Designing a nanobody against a MarR-type helix-turn-helix protein

The target was an HTH marR-type domain-containing protein from Candidatus Kaiserbacteria.

Target sequence: MCLIYQQDLENAKFYIGAPTLRSRVLDTARKISKILTYMTRNNVATSPPPTRAETLQNISNAWRGIKQHMHVRIGERVRAERITSLPQCMALGSICARTDMTIKKIAELLGITSPAATQLIQELASQDLVKKVPNPEDSRSLLLHPTAAGKRNLAKTDKIVTQEFEKILTSLTDDELAEYARLTKKIATTIYEK

Starting nanobody, numbered sequentially along the chain: QVQLQESGGGLVQSGGSLRLSCAASRNISNLADLGWYRQAPGNQRELVASILNNGKINYVDSVKGRFTISRDIAENTVYLQMNSLNPEDTAVYYCKGIRLSIYFVLAYWGKGTQVTVSS

Structure prediction before any mutation:
Amino acid sequence: MCLIYQQDLENAKFYIGAPTLRSRVLDTARKISKILTYMTRNNVATSPPPTRAETLQNISNAWRGIKQHMHVRIGERVRAERITSLPQCMALGSICARTDMTIKKIAELLGITSPAATQLIQELASQDLVKKVPNPEDSRSLLLHPTAAGKRNLAKTDKIVTQEFEKILTSLTDDELAEYARLTKKIATTIYEK
Amino acid sequence: QVQLQESGGGLVQSGGSLRLSCAASRNISNLADLGWYRQAPGNQRELVASILNNGKINYVDSVKGRFTISRDIAENTVYLQMNSLNPEDTAVYYCKGIRLSIYFVLAYWGKGTQVTVSS
């Protein structure tokens, strides 16, 4: 297994599940702090600024709601367009990215049992989205390869996900969107260095 | 969607050099990973060299010191300089890009360019 393949998996884990509006909530907290500073300077009676713990709770609550909304919206569109489910597409994406993919590795990557991974792959194979081929290095396992139909199916689901992500960002001004990009990059860089 | 197009392959004598290019249809700074793979007849496709978005570079041992991967972000192009070629380097060379989506890892492959090293 090459270093690049391992790094691709680490990058995927980093981006999968990362809240897309985390820095929007942080930007809101920053704006509130600036307003309170201004009001204090102008003798306006104010409540105390939120604590760090209160700010983190606000971020967590917003993230929970946004993640739920996106999962519902994506699920509805995936069903309406008769394309594969999100778990099937996550498996399909991993299969597209690697040449040494097996059912055991799918189970590990998705955090599911081996029987559940077997069933998931059987569903993909029955739809001609994945092919199972003999593994020359281990006769007890099969290698997984995507079909052309599988690659097209993944691209359709990614388009849906991207569109829903962009829809929730339309509430941001261009300046807010630029600050969101800056803050999310700052957080990502910190994670990388640890 | 990213489209990748390789060029620069051909026939070269042992000890010679080639420079492969991979042009991308979209800004390569948005890709988490760019790399070169090769496939000789009867073999599986294998990594040759990669460059991550943060600039980290990796090579397979058999090409270290002979091959150099680089990129030009302004031109949306990745290069593989191949020096001191030998017949074992004969293969179809593929460019690969990785884009990270919210839920998916998306791999894009070029169509490949043939490199043939004669003895």

Every structure and outcome here is a computed prediction, not a laboratory measurement.

The first step introduced K96Y and L106F into the binder's CDR3, a predicted regression from the starting sequence. K96 had formed a salt bridge with target D8 and a hydrogen bond to the backbone of target A97, while L106 lay against target L154 and D158. The variant could not be placed reliably. Losing the charge or crowding the leucine's site could each have been responsible.

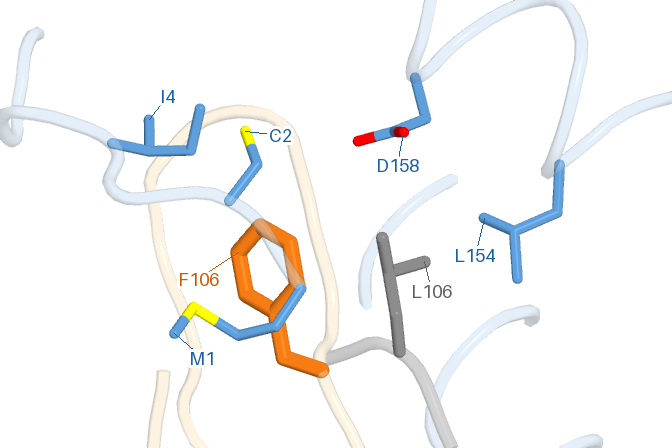
L106F near target L154 and D158, with the old side chain gray, the new one orange and target residues blue. Throughout, dashed lines are the polar contacts of just the one model drawn; the description keeps to bonds found in a majority of the models.

For the binder carrying S101R and I102N in CDR3, predicted association was disfavored relative to the parent sequence. S101 had hydrogen-bonded to target D158, and I102 had rested on target V161 and F165. No dependable pose emerged. Arginine might have paired with the aspartate but needs far more room than serine, and asparagine is a poor match for hydrophobic neighbors.

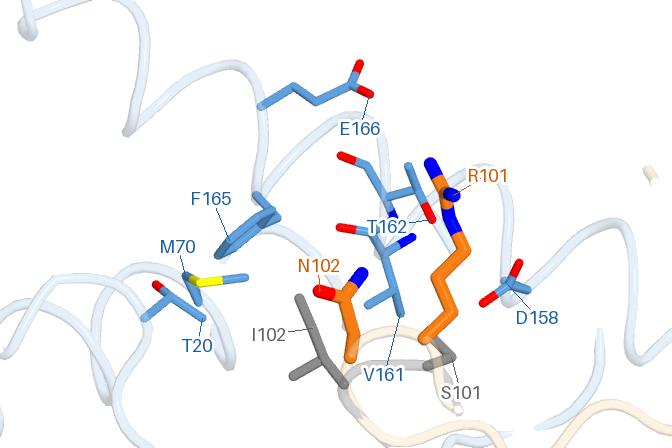
S101R and I102N laid onto the parent's pose, near target D158, V161 and F165.

L52Y and N54Y in CDR2, together with V105P in CDR3, shifted predicted binding favorably. The binder repositioned, and Y54 reached target A188 and Y192 where the asparagine had held no stable contact. Binder N53 also met Y192. Position 105 moved from target A12 to G93 and A97, small residues that a proline ring can approach closely. Position 52 lost its faint contact with target Q7, while binder S101 lost its hydrogen bond and F104 left target L86. The new packing plausibly outweighed those losses, and all three replacements entered the parent sequence.

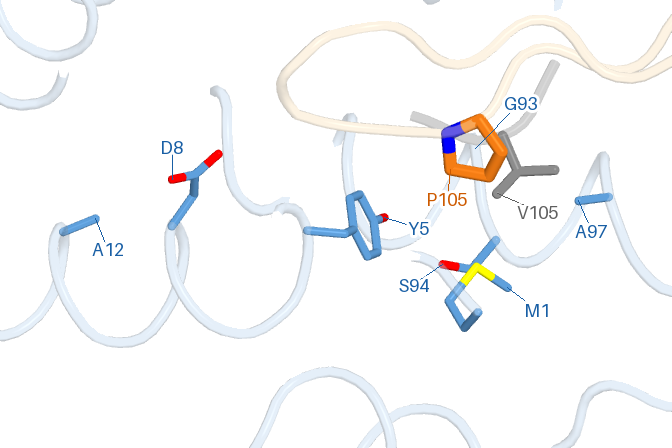
V105P with target A12, G93 and A97.

When K56F in CDR2 and S101I and L106I in CDR3 were introduced, the modelled complex was much weaker. K56 had hydrogen-bonded to the backbone of target Y192, which a phenylalanine side chain cannot do. The branched isoleucines may also have fitted poorly beside target D158, which S101 had grazed and L106 had lain against. With no reliable pose, these explanations could not be separated.

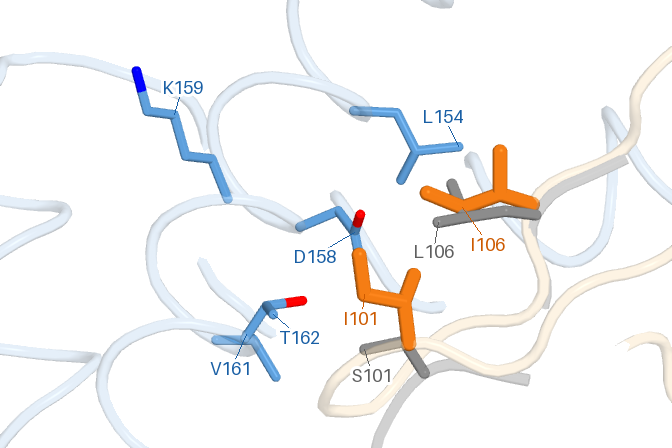
S101I and L106I laid onto the parent's pose, near target L154, D158 and V161.

The next step, R99K and I102L in CDR3, brought essentially no predicted change. Lysine preserved the salt bridge to target D158, and leucine covered target V161 and F165 as isoleucine had, so both sites appeared to tolerate similar chemistry. Binder Q44 gained contact with target E137 and S101 regained its hydrogen bond, without evident benefit. The parent sequence was retained.

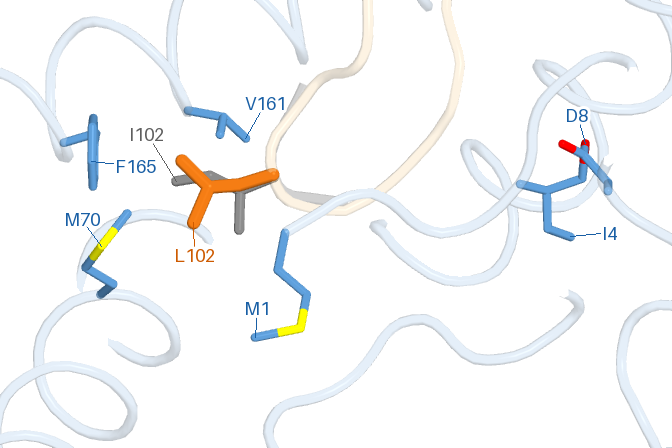
I102L beside target V161 and F165.

With N53D and Y54N in CDR2 and Y103F in CDR3, predicted association was less favorable than for the parent sequence. The pose changed, and both CDR2 positions let go of the target's last helix, leaving A188 and Y192. F103 kept the tyrosine's contacts with target I74, L86 and V161, and binder F104 regained L86. The lost CDR2 packing was therefore the likelier cause.

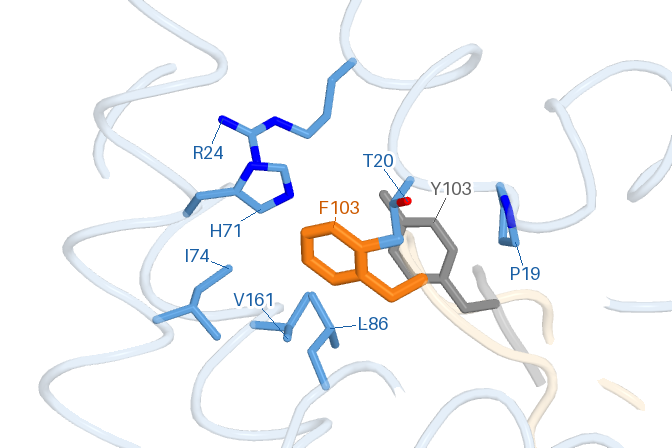
Y103F among target I74, L86 and V161.

Placing L100W, S101Y and F104R in the parent's CDR3 shifted predicted binding sharply for the worse. L100 had no lasting contact and S101 only marginal ones, but F104 had sat among target C89, L154, T157 and D158. The variant had no trustworthy pose. Despite the nearby aspartate, a charged arginine probably suited this largely nonpolar pocket badly, and the added aromatic bulk may have compounded the problem.

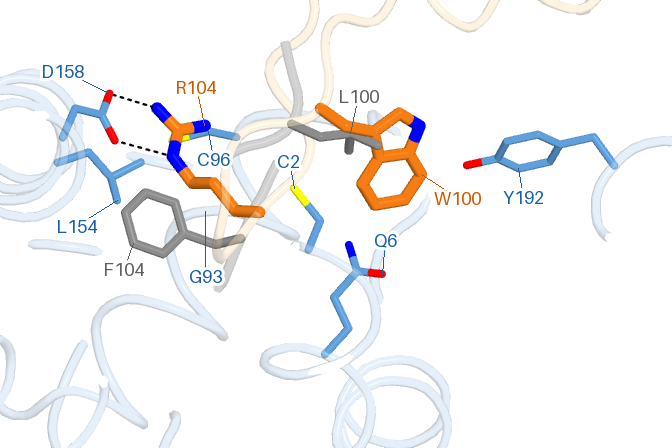
L100W and F104R, with target residues including C96, L154 and D158.

When K96R and L100F were introduced into CDR3, the modelled complex was tighter. The direct contacts did not explain this: R96 kept the lysine's hydrogen bond to the backbone of target A97, and F100, like the leucine, had no consistent partner. The pose moved, however. Binder S101 hydrogen-bonded to target D158, F104 reached L86, and framework W109 bonded to the backbone of C96, while N53 left Y192 and P105 left A97. The benefit was possibly indirect, through the seating of the loop. Both replacements were carried forward.

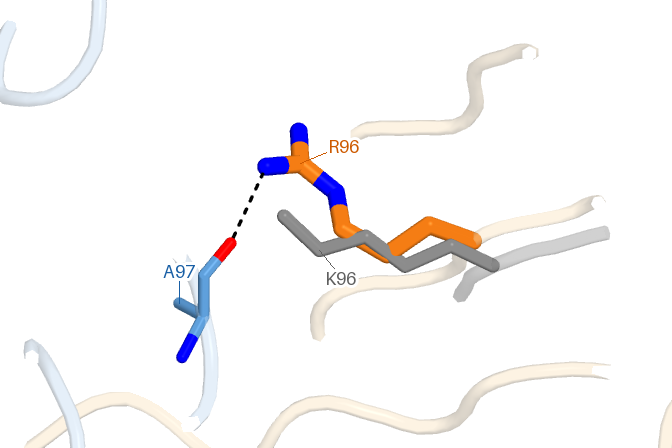
K96R beside target A97.

K56H in CDR2 with I98F in CDR3 was a large predicted regression from the new parent sequence. Position 56 made no sustained contact before or after. F98 pressed against target A97, which the isoleucine had only brushed, and binder Q44 gained a hydrogen bond to target N135, but F104 lost L86. The larger ring may have disturbed the loop, although these modest changes hardly accounted for the size of the drop.

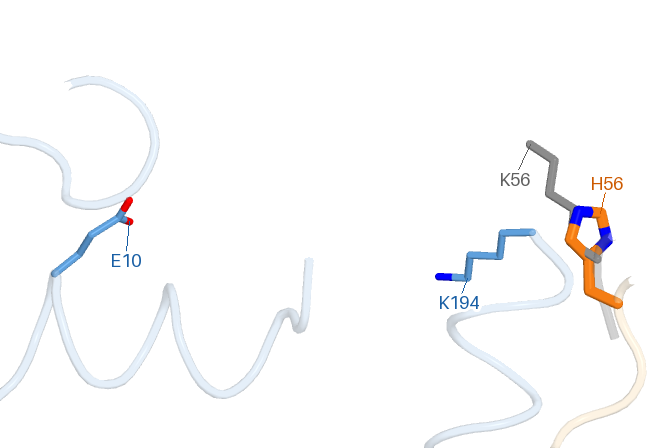
K56H with target E10 and K194.

For the binder carrying D33Y in CDR1 and Y54H in CDR2, predicted association was strongly disfavored, and no credible pose remained. D33 had no regular target partner, whereas Y54 had covered target A188, T189 and Y192. The smaller, more polar histidine may have covered that helix less well, or the new tyrosine at 33 may have crowded the binder's own loops.

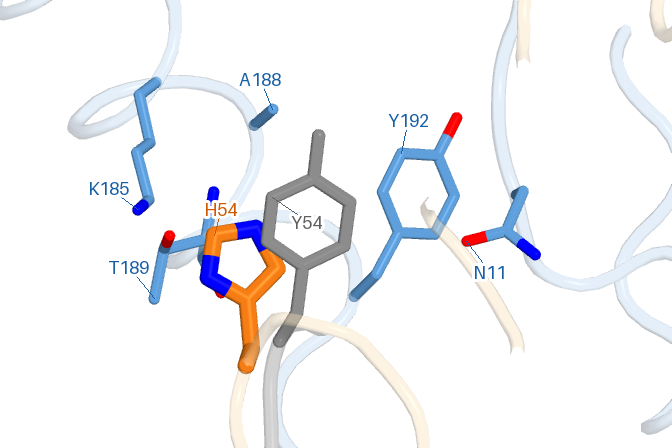
Y54H laid onto the parent's pose, near target A188, T189 and Y192.

K56Y in CDR2 and F104Y in CDR3 moved predicted binding in an unfavorable direction. Position 56 again stayed clear of the target. Y104 hydrogen-bonded to the side chain and backbone of target D158 and met V161, but gave up L86 and T157. Binder S101 lost its own bond to D158 and I102 lost V161, although P105 gained target S94 and A97. The hydroxyl seemed to compete for a polar partner already in use, at the expense of nonpolar packing.

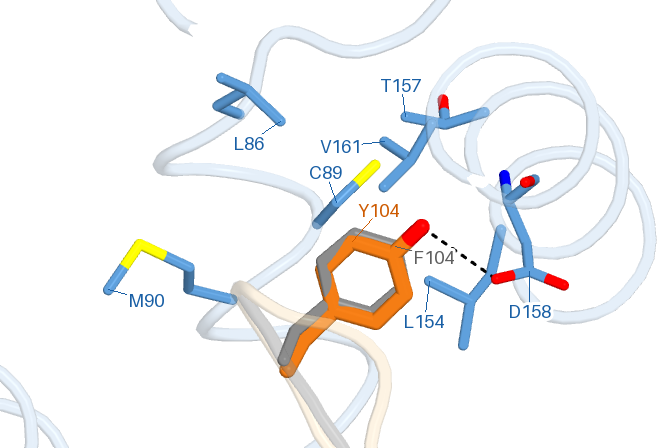
F104Y among target L86, M90, L154 and D158.

With I102L and Y103N introduced into CDR3, the complex was predicted to be tighter. The binder resettled: position 102 moved from target V161 and F165 to L86, and position 103 exchanged I74, L86 and V161 for M90. Binder F104 extended to V161, S101 lay closer against D158, and N53 returned to Y192. Removing the large ring may have let its neighbors seat better. I102L had been neutral alongside R99K, which pointed toward Y103N or the combination without proving either. Both joined the parent sequence.

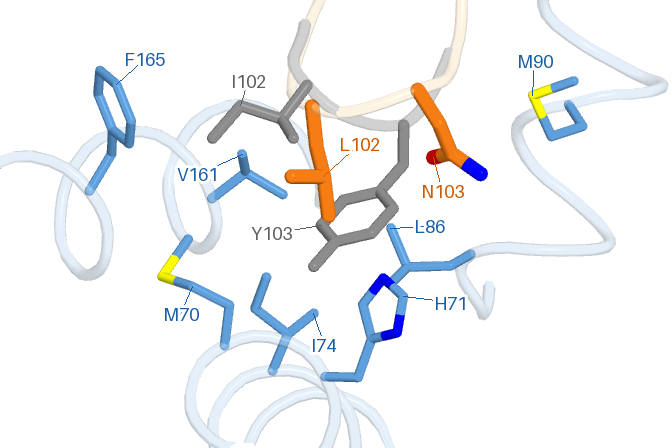
I102L and Y103N near target L86, M90, V161 and F165.

The CDR3 pair L106Y and A107F produced a steep predicted regression. L106 had rested on target L154 and D158, and A107 on target C96 and A97. The variant could not be positioned with confidence, plausibly because this closely fitted stretch had no room for the aromatic rings.

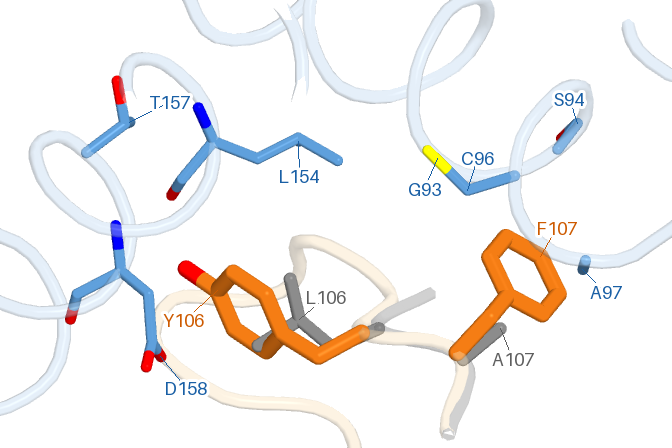
L106Y and A107F laid onto the parent's pose, near target C96, A97, L154 and D158.

Carrying N53I in CDR2 with S101N and L102K in CDR3, the binder's predicted association was heavily disfavored. These positions had engaged target Y192, D158 and L86, respectively, and no convincing pose survived. Lysine brought a charge to a hydrophobic contact, and asparagine, though able to donate a hydrogen bond, may have been too long to replace the serine.

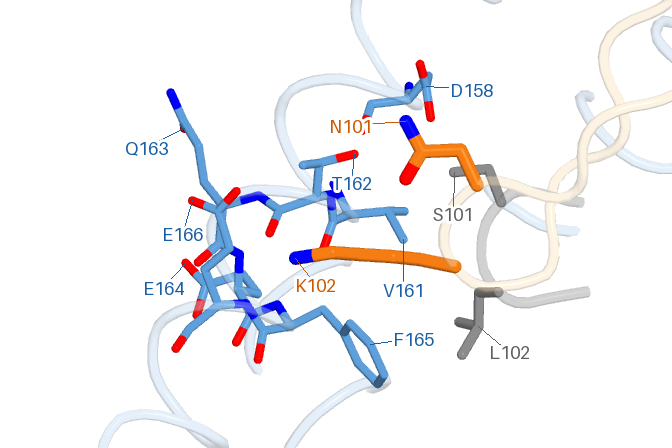
S101N and L102K laid onto the parent's pose, near target D158, V161 and F165.

N53G in CDR2, with S101Y and A107M in CDR3, shifted predicted binding far in the unfavorable direction, leaving the pose uncertain. Glycine removed the side chain that had met target Y192. The other replacements put large groups where small ones had fitted against target D158 and against C96 and A97, so crowding was a reasonable suspect.

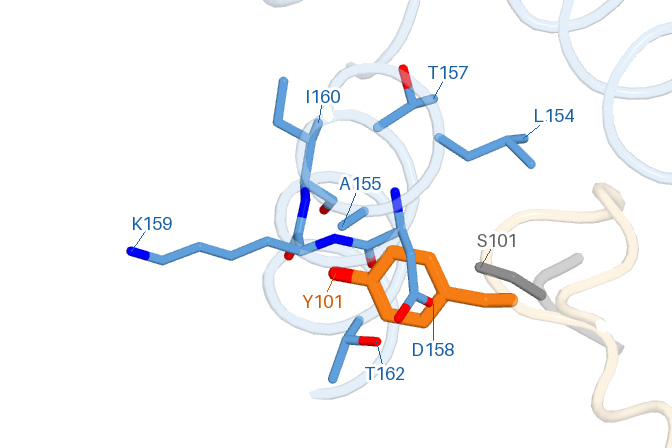
S101Y laid onto the parent's pose, near target T157, D158 and T162.

When Y54N in CDR2 and N103F in CDR3 were introduced, the modelled complex was weaker. Position 54 lost target K185, A188 and Y192, and binder N53 also left Y192. F103 moved off target M90 into the earlier aromatic site at I74, L86 and V161, while L102 lost L86. In the altered pose, framework Y37 met target T99, and Q44 traded target E137 for P136 and L143. Those additions apparently did not make up for releasing the last helix and rearranging CDR3.

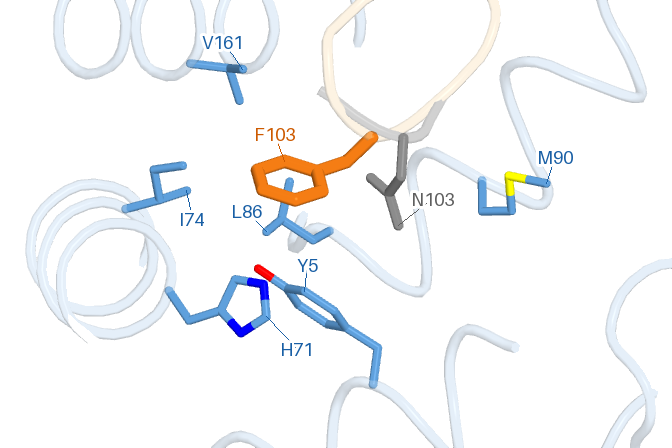
N103F among target I74, L86, M90 and V161.

F104I and L106A in CDR3 marked a major predicted regression, with no well-defined pose. F104 had filled the pocket lined by target L86, C89, M90, L154, T157, D158 and V161, with L106 alongside on L154 and D158. Both replacements were nonpolar but smaller, suggesting that this site needed volume and shape as well as hydrophobicity.

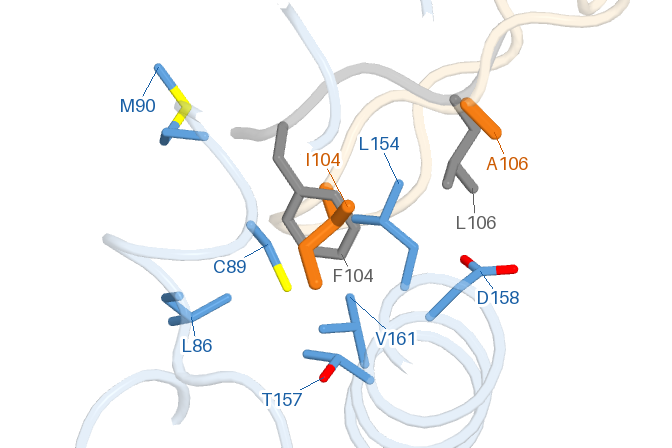
F104I and L106A laid onto the parent's pose, near target L86, M90, L154 and D158.

For the binder carrying S101L, L102I and A107L in CDR3, predicted association was far less favorable, and the pose was unresolved. L101 could not supply the serine's hydrogen bond to target D158, and L107 added bulk beside target C96 and A97. Isoleucine had served at 102 in earlier parents, making it the least obvious culprit, though it might not have suited the newer contact with target L86.

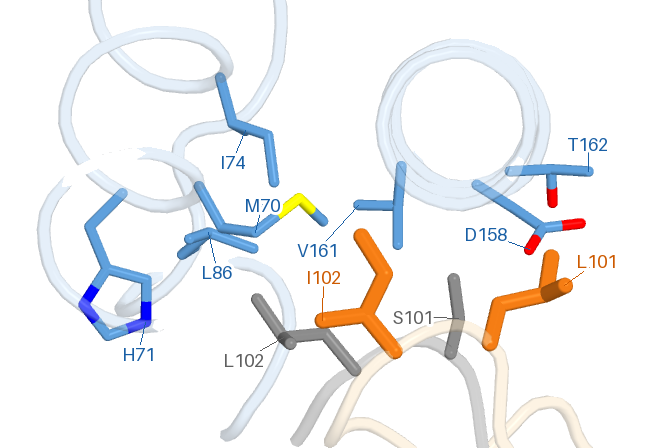
S101L and L102I laid onto the parent's pose, near target L86, D158 and V161.

The best design was the parent sequence established by I102L and Y103N, which also carried L52Y, N54Y, K96R, L100F and V105P. It was predicted to bind far better than the starting nanobody, with moderate confidence in its interface.

Final sequence: QVQLQESGGGLVQSGGSLRLSCAASRNISNLADLGWYRQAPGNQRELVASIYNYGKINYVDSVKGRFTISRDIAENTVYLQMNSLNPEDTAVYYCRGIRFSLNFPLAYWGKGTQVTVSS

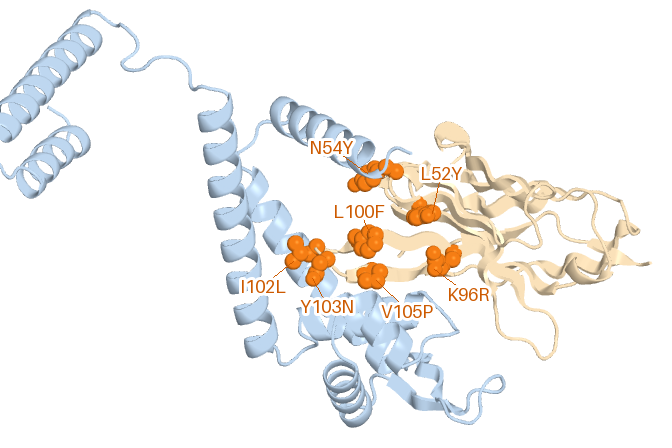
The final complex, with the target pale blue, the binder pale orange and side chains that differ from the start as orange spheres.

Because every step combined replacements, the preferences at single positions remain inferences. The predictions favored a CDR3 anchored by F104 in the pocket around target L86, C89, M90, L154 and V161, with L106 beside it. Target D158 was best served by a positive charge at binder 99, arginine or lysine, and a small hydrogen-bond donor, serine, at 101. Binder L102 on target L86 and a compact N103 on M90 were preferred to the arrangement with a ring at 103.

Along target G93, C96 and A97, the predictions favored compact P105 and A107, with R96 and W109 bonding to the target backbone. A second patch, target K185, A188 and Y192, suited a broad aromatic side chain, tyrosine, at binder 54, supported by N53. Framework Q44 and R45 added peripheral contacts with target N135, E137 and T99.

The predictions argued against enlarging binder 101 or 107, putting polar or charged side chains at 102, and replacing Y54, F104 or L106, even with close relatives. Variants that altered K56 also fared worse, for reasons left unclear. Extra contacts were not rewarded in the models when they came at the cost of the central pocket or the hold on the last helix.